Client: The target is 1,3-beta-glucan synthase regulator, from Eubacteriales, though the sequence may cover only one domain of it. The binder is a minibinder of 85 residues.
Target sequence: MSIIGEFNKEFRIDVSCDASDEKEINTLINFASIKIPAEYLELIREKTELEISIQNKKYIRIWGASGCIEMNDAYYIQKYIPSSLAIGDDEDGNAIVYADGKNGFGVYVVAFNDIDADEMKFIARSLREIFILGIGIEKLLAL
Starting binder sequence: MDRERLRRIRRKLLSPGYVSGETRERLEELFEDLERRAPGDTDLFFLYIYHQAGYLAKMDLSPEAKEERARRILSFYQRVKRAYQ

This is the structural model for those sequences.
Amino acid sequence: MSIIGEFNKEFRIDVSCDASDEKEINTLINFASIKIPAEYLELIREKTELEISIQNKKYIRIWGASGCIEMNDAYYIQKYIPSSLAIGDDEDGNAIVYADGKNGFGVYVVAFNDIDADEMKFIARSLREIFILGIGIEKLLAL
Amino acid sequence: MDRERLRRIRRKLLSPGYVSGETRERLEELFEDLERRAPGDTDLFFLYIYHQAGYLAKMDLSPEAKEERARRILSFYQRVKRAYQ
Repeated sequence: MSIIGEFNKEFRIDVSCDASDEKEINTLINFASIKIPAEYLELIREKTELEISIQNKKYIRIWGASGCIEMNDAYYIQKYIPSSLAIGDDEDGNAIVYADGKNGFGVYVVAFNDIDADEMKFIARSLREIFILGIGIEKLLAL
Repeated sequence: MDRERLRRIRRKLLSPGYVSGETRERLEELFEDLERRAPGDTDLFFLYIYHQAGYLAKMDLSPEAKEERARRILSFYQRVKRAYQ
């Protein structure tokens, strides 16, 4: 079953775009400074630019392959957090990033105007923990 | 910000019928501000607004969703402007 089909009831996908194609996926893999978690690749092979409502209170967006490359390059994410990949945002100036941070490898949030490994806030170990188990919802809503 | 891409995004979002007339007028102010800042990228929140507009421009959305997304971008833009005054 796809990860989208298993989403916790607290999350609702309101808008999405078509899947990233394999050329775009391969370009992203070659771009990344980390081994990209399979959960993210599986997600964007299904849908991209996912606009996800959290309890009808806040939105987060998960980018497709091309958007991911563009945003990481534009903000120099890997320069400031070498073992990272930004994969989304909260539509309010915060990046959602995979990173090897103080809580180990996981999903963190960092402000686009203060991209710094010491400023990252740990959310969960994976997107599956967030979207399926609902871990980190309180932290995402507090942004 | 790439000036040529910014002009393409502006043309699409300000096209007739893309959003309501009121929202279009507000977007015009936003795009005038972004164009004054292009090609610079030192203001990270204005760079973020530029990318949000780009995401909207490439989505195939219903008229209602276009209007809602544009209004959210404008809300963030106004917050950024207020914070910098």
What does the site look like?

Consultant: It is a mixed surface on the target. Helix residues S66, G67, E70, M71, A74 and Y75 sit beside strand residues D14, V15, L50, E51, Y59, R61 and D89, with loop residues S16, C17, E49, E91, D92, G93, F112 and N113 around them. Acids are plentiful, R61 is a lone positive charge, and M71, A74, Y75 and F112 offer greasy or aromatic surface. The starting binder covers it mainly with its helices 3 and 4. Structures and binding effects here are all model predictions, not laboratory findings.

Client: The first mutant combines F45D and Y55F, both in helix 3, with D60E in the loop after it. How does it do?

Consultant: It comes out ahead in the prediction, by a plain margin, and becomes the working design. The binder's F45 rests against the target's N113; D45 stays there and adds a hydrogen bond to it. Y55 loses its side-chain hydrogen bond to the backbone of G67, but F55 still lies against W63 and M71 and now meets R61. Residue 60 doesn't reach the target in either form. A polar side chain plausibly suits N113, though the replacements can't be credited separately.

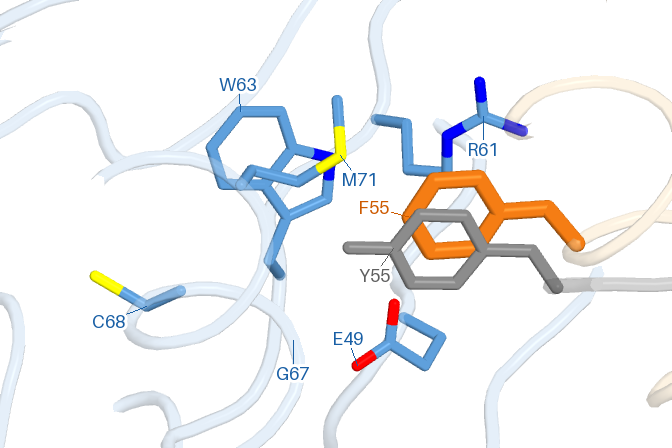
Close-up of Y55F, with the old side chain in gray, the new one in orange and the target's E49, R61, W63, G67, C68 and M71 in blue. Dashes in these pictures mark polar contacts in a single prediction; the text follows the consensus of the predictions, so the two can differ.

Client: Now helix 4 of the binder, with R72Y on its own?

Consultant: This mutant is predicted to bind more weakly, a plain step down, so the working design stays. R72 forms a salt bridge with the target's E91 and lies along Y59. Y72 only brushes E91. The binder's R69 picks up a salt bridge with E91, but evidently not enough to compensate. The likely reason is the loss of a positive charge beside acidic residues.

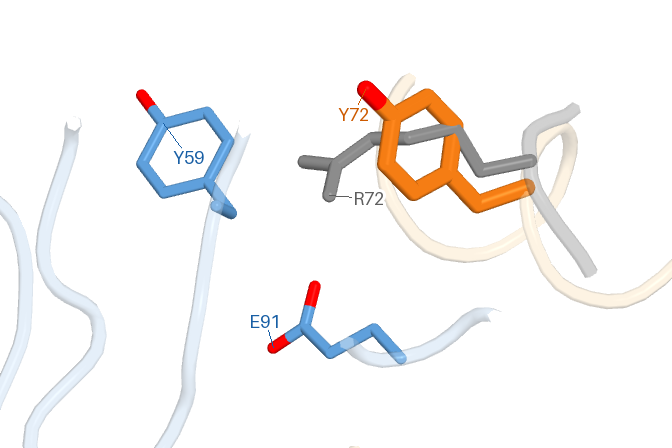
Close-up of R72Y, with the target's Y59 and E91.

Client: And Q52P, in the middle part of helix 3?

Consultant: The modelled interface deteriorates badly, and the replacement is dropped. In the working design, the side chain of Q52 hydrogen-bonds to the backbone of the target's E91 and rests against that residue. With P52 the model can't place the binder reliably, so no new contacts can be read. Proline tends to disrupt a helix and has no amide side chain to offer, which probably explains the fall.

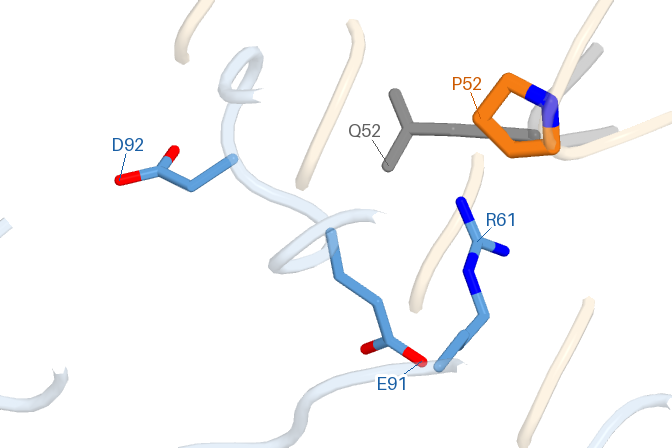
Close-up of Q52P, with the target's R61, E91 and D92.

Client: What about two replacements in helix 3 together, L47Y and F55D?

Consultant: Predicted affinity is far lower, and neither is kept. L47 sits against the target's Y75, while F55 lies against R61, W63 and M71. The mutant has no dependable modelled position, so the fate of those contacts is unknown. A charged aspartate is probably a poor match for W63 and M71, but the pair was changed together and the blame can't be divided.

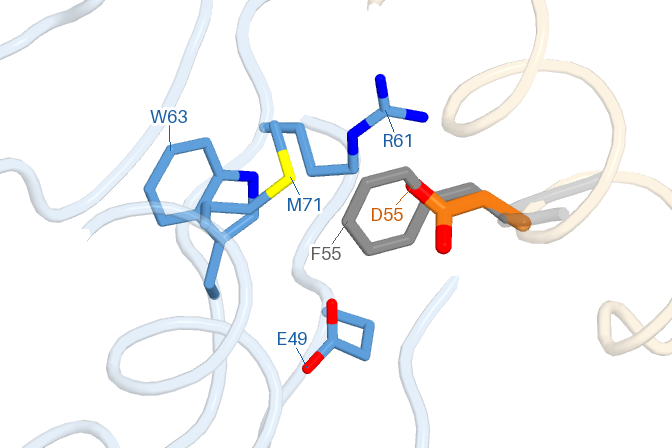
Close-up of F55D, the variant laid onto the earlier design's pose, with the target's E49, R61, W63 and M71.

Client: Next, R79H, near the end of helix 4?

Consultant: It falls far behind in the prediction, and the working design keeps its arginine. R79 makes a salt bridge with the target's D92; H79 makes no lasting contact. Elsewhere, the binder's D45 moves off N113 and Y48 loses its hydrogen bond to D89. Histidine is shorter and mostly uncharged at neutral pH, so it is likely a weak substitute opposite an acid.

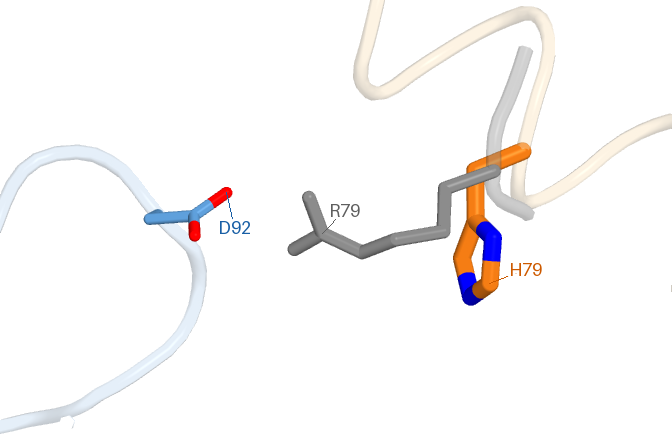
Close-up of R79H, with the target's D92.

Client: Consider Y48N and F55Y in helix 3, plus L61E in the following loop.

Consultant: This mutant is predicted to bind much more weakly, so nothing carries over. Y48 is a hub: its backbone hydrogen-bonds to the target's Y75, its side chain bonds to D89 and to the backbone of E91, D92 and G93, and its ring also meets F112. F55 covers R61, W63 and M71, and L61 touches V15. The model gives no trustworthy pose for the mutant. Asparagine lacks the bulk to replace a tyrosine ring, which may matter, but the three effects can't be separated.

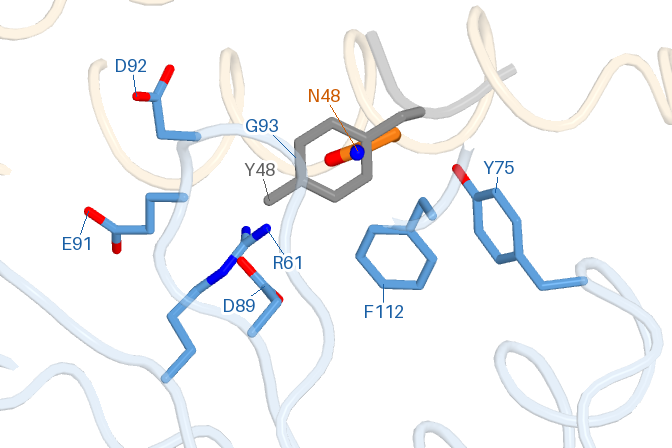
Close-up of Y48N, with the target's R61, Y75, D89, E91, D92, G93 and F112.

Client: Back to position 52, this time with Q52E alone?

Consultant: The replacement is predicted to diminish binding sharply, and Q52 remains. It swaps a neutral amide for a negative charge, at a spot where Q52 contacts E91 and hydrogen-bonds to its backbone. Again the mutant's placement is too uncertain to read. Repulsion from the target's nearby acids is a reasonable inference.

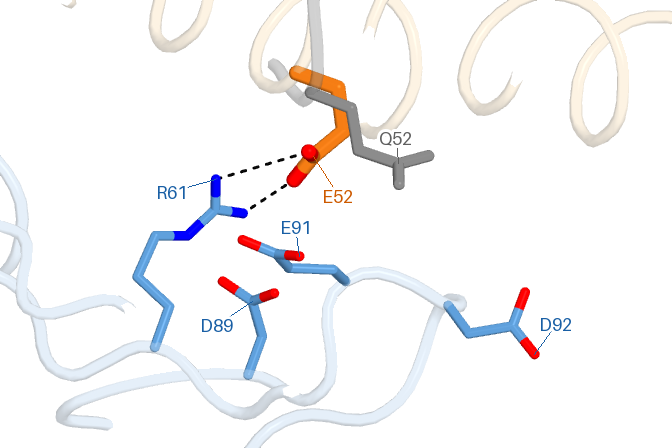
Close-up of Q52E, with the target's R61, D89, E91 and D92.

Client: And Q52E combined with Y48I, also in helix 3, and R72K in helix 4?

Consultant: It lands far behind in the prediction, leaving the working design unchanged. The replaced residues are Y48, with its hydrogen bonds around Y75, D89 and the E91 to G93 loop; Q52, bonded to the backbone of E91; and R72, paired with E91 and lying on Y59. No reliable pose shows what takes their place. Q52E alone is already predicted to be very costly, so it may account for much of this, and I48 and K72 can't be judged.

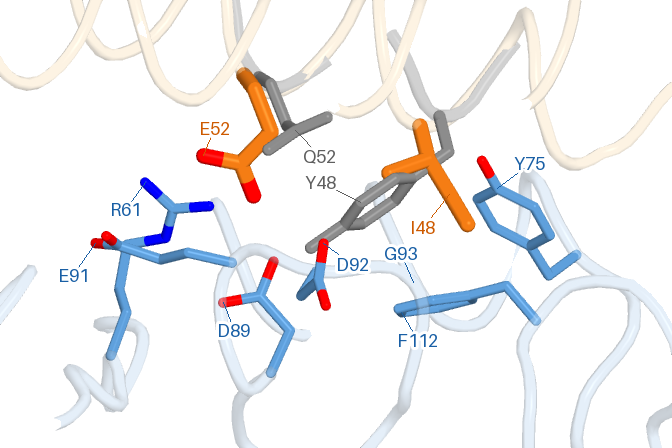
Close-up of Y48I and Q52E, the variant laid onto the earlier design's pose, with the target's R61, Y75, D89, E91, D92, G93 and F112.

Client: Then L44P, early in helix 3, with K81R in helix 4?

Consultant: The modelled interface plainly improves, and both replacements join the working design. L44 lies against the target's Y75 and N113. P44 stays against N113 and gains a backbone hydrogen bond to Y75. Residue 81 makes no lasting contact before or after. Nearby, H51 reaches A74, F55 reaches G67 and R69 reaches E51, while D45 loses touch with N113. Proline is often tolerated near the start of a helix, which may be why it fits here, but the pair was tested together.

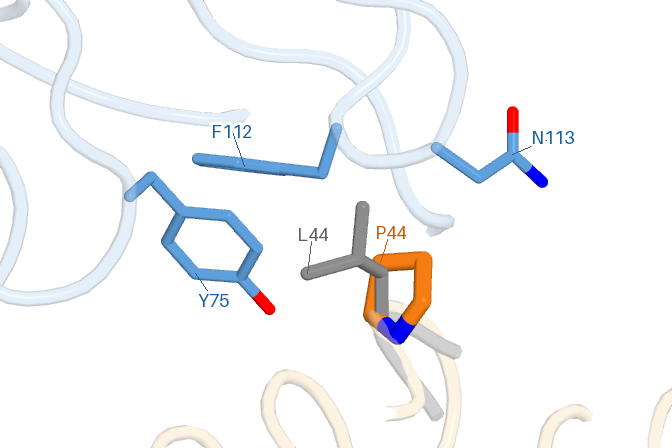
Close-up of L44P, with the target's Y75, F112 and N113.

Client: What does M59Y do, in the loop between helices 3 and 4?

Consultant: It is predicted to bind far more tightly, and Y59 enters the working design. M59 rests against the target's V15 and E51. Y59 instead lies against C17 and E49 and hydrogen-bonds to S66. Around it, P44 gains F112, Y48 gains M71 and F55 gains E70, though D45 loses its hydrogen bond to N113 and Y48 lets go of E91. As the only replacement, it earns the credit; a likely reason is that tyrosine pairs a broad ring with a polar hydroxyl.

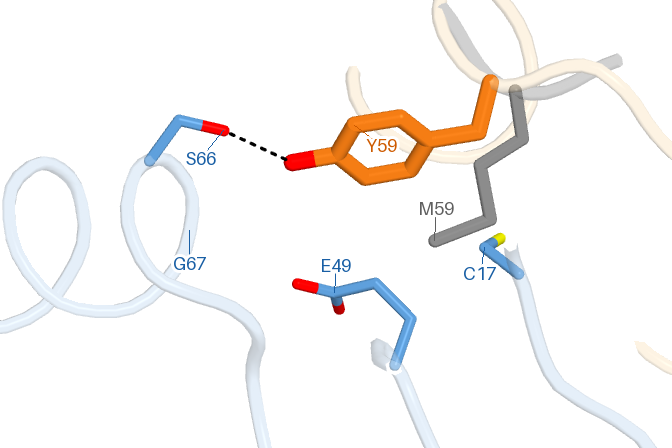
Close-up of M59Y, the old binder laid onto the new pose, with the target's C17, E49, S66 and G67.

Client: Two more tyrosines: K58Y at the end of helix 3 and F76Y in helix 4?

Consultant: Predicted affinity is much lower, and both are left out. K58 only grazes the target's S66, and Y58 doesn't touch the target. F76 rests against E91 and D92; Y76 shifts to D92 and G93. The binder's Y59 also loses its hydrogen bond to S66, while Y48 recovers its contacts with E91. These changes don't clearly explain so large a drop, or show which replacement causes it.

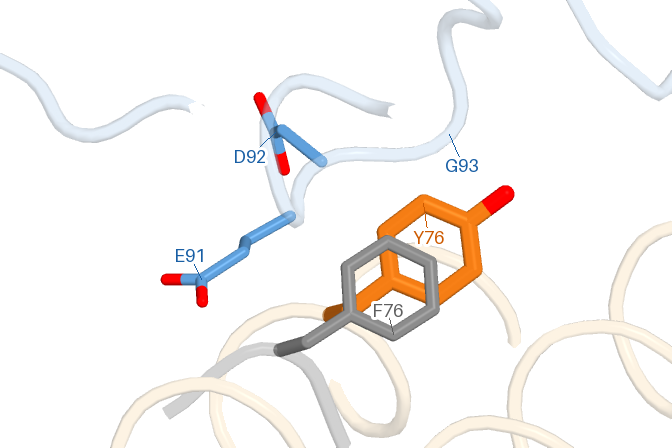
Close-up of F76Y, with the target's E91, D92 and G93.

Client: How about R8E in helix 1 with E29A in helix 2?

Consultant: The prediction is essentially level, so the working design stands. Neither position makes lasting contact with the target, before or after. That distance is probably why even a charge reversal at residue 8 matters so little.

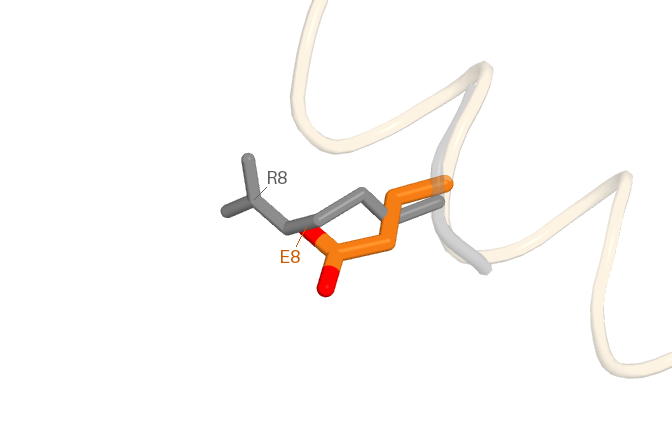
Close-up of R8E, where no target residue is close enough to be drawn.

Client: And R26A and E29A in helix 2, with Y84R near the end of helix 4?

Consultant: Predicted binding is about unchanged, and nothing is carried forward. None of the three residues reaches the target in either form. The modelled pose does shift: D45 returns to N113 and Y48 to the backbone of E91, while P44 leaves F112, Y48 leaves M71 and H51 loses its hydrogen bond to E70. These gains and losses may offset each other.

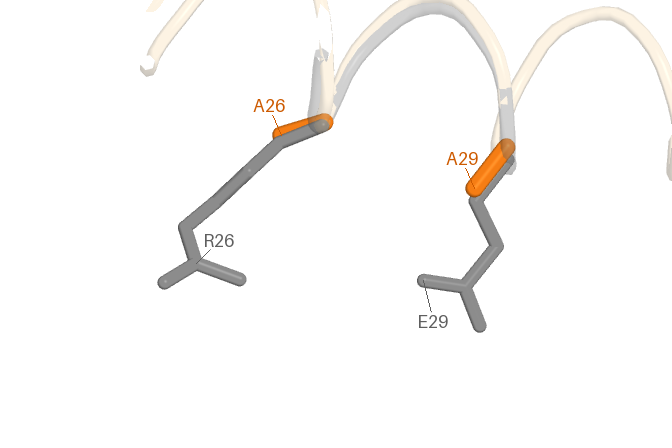
Close-up of R26A and E29A, the old binder laid onto the new pose, where no target residue is close enough to be drawn.

Client: Now three in helix 3: P44T, H51Y and F55T?

Consultant: This mutant is predicted to perform on a par with the working design, which is retained. T44 keeps the backbone hydrogen bond to the target's Y75 and the contacts with F112 and N113, and also touches the side of Y75. Y51 stays against E70, M71 and A74 but loses the hydrogen bond to E70. T55 gives up G67, E70 and M71 for E49. Gains at one position may be masking losses at another.

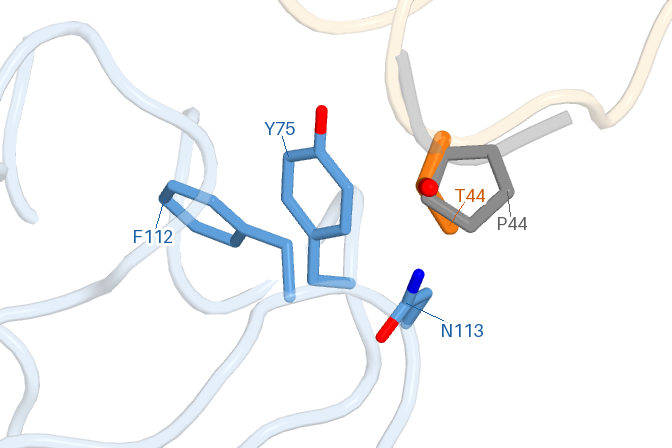
Close-up of P44T, with the target's Y75, F112 and N113.

Client: Next, L47V and Y48D in helix 3, with R72H in helix 4?

Consultant: The combination is predicted to weaken binding severely, and it is rejected. L47 covers the target's A74 and Y75. Y48 meets M71 and F112 and hydrogen-bonds to D89, with its backbone bonded to Y75. R72 forms salt bridges with E51 and E91. No confident placement survives the changes. Putting an aspartate near D89 likely brings repulsion, though the share of each replacement stays unknown.

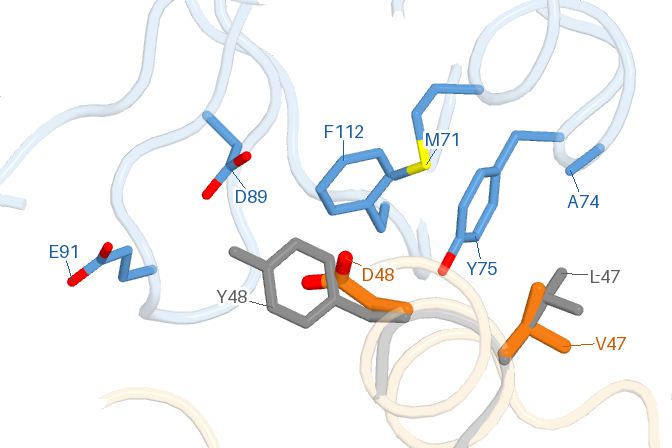
Close-up of Y48D and L47V, the variant laid onto the earlier design's pose, with the target's M71, A74, Y75, D89, E91 and F112.

Client: And K12V in helix 1 with D41P in the loop before helix 3?

Consultant: There is no real difference in the prediction, and the working design is kept. Neither residue contacts the target before or after. The pose shifts, with D45 regaining N113 and Y48 the backbone of E91, while P44 loses Y75 and F112 and Y48 loses M71. As the replaced residues lie off the interface, a small net effect is unsurprising.

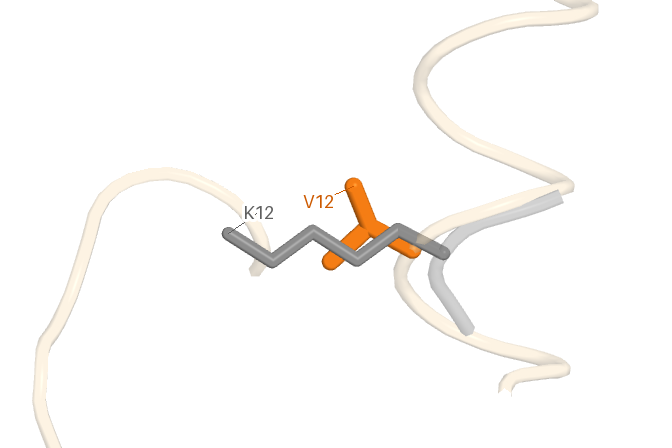
Close-up of K12V, the old binder laid onto the new pose, where no target residue is close enough to be drawn.

Client: Which design is best overall?

Consultant: The one carrying L44P, F45D, Y55F, M59Y, D60E and K81R. It is predicted to bind far more tightly than the starting binder, with a confidently modelled interface.
Final binder sequence: MDRERLRRIRRKLLSPGYVSGETRERLEELFEDLERRAPGDTDPDFLYIYHQAGFLAKYELSPEAKEERARRILSFYQRVRRAYQ

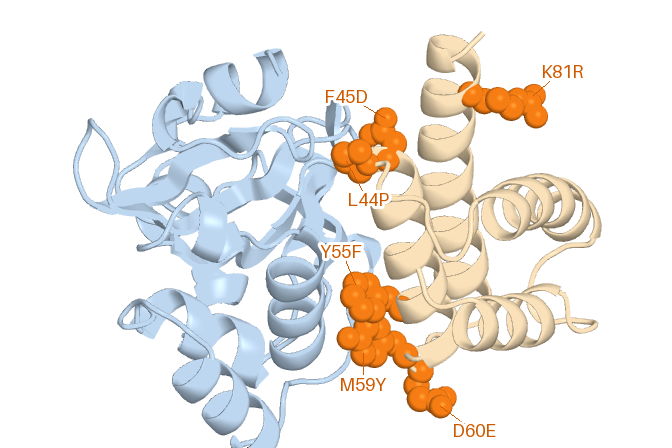
The whole final complex, with the target in pale blue, the binder in pale orange and the side chains that differ from the start as orange spheres.

Client: So what does this target want from a binder?

Consultant: The predictions favor positive charge on helix 4. R72 faces the target's E51 and E91, and R79 faces D92; R72Y and R79H each lose ground alone. R69, beside E51, and R5, beside E70, look similar in the model but are untested.

On helix 3, they favor a neutral glutamine at 52, since both proline and glutamate fail there alone. Tyrosine at 48 links Y75, D89 and F112, and every mutant replacing it falls far behind, though always alongside other changes. Leucine at 47 comes with the same caveat. Position 55 seems more forgiving: phenylalanine is in the best design, threonine is tolerated within a set, and aspartate appears only in a poor pair. At 44, proline or threonine can keep the backbone bond to Y75, and aspartate at 45 can suit N113.

In the loop, tyrosine at 59 is the clearest single gain, reaching C17, E49 and S66. What to avoid is new negative charge near D89, E91 and D92, and proline in mid-helix. Changes at positions far from the target, such as 8, 12, 26 and 29, are predicted to matter little in the combinations tried.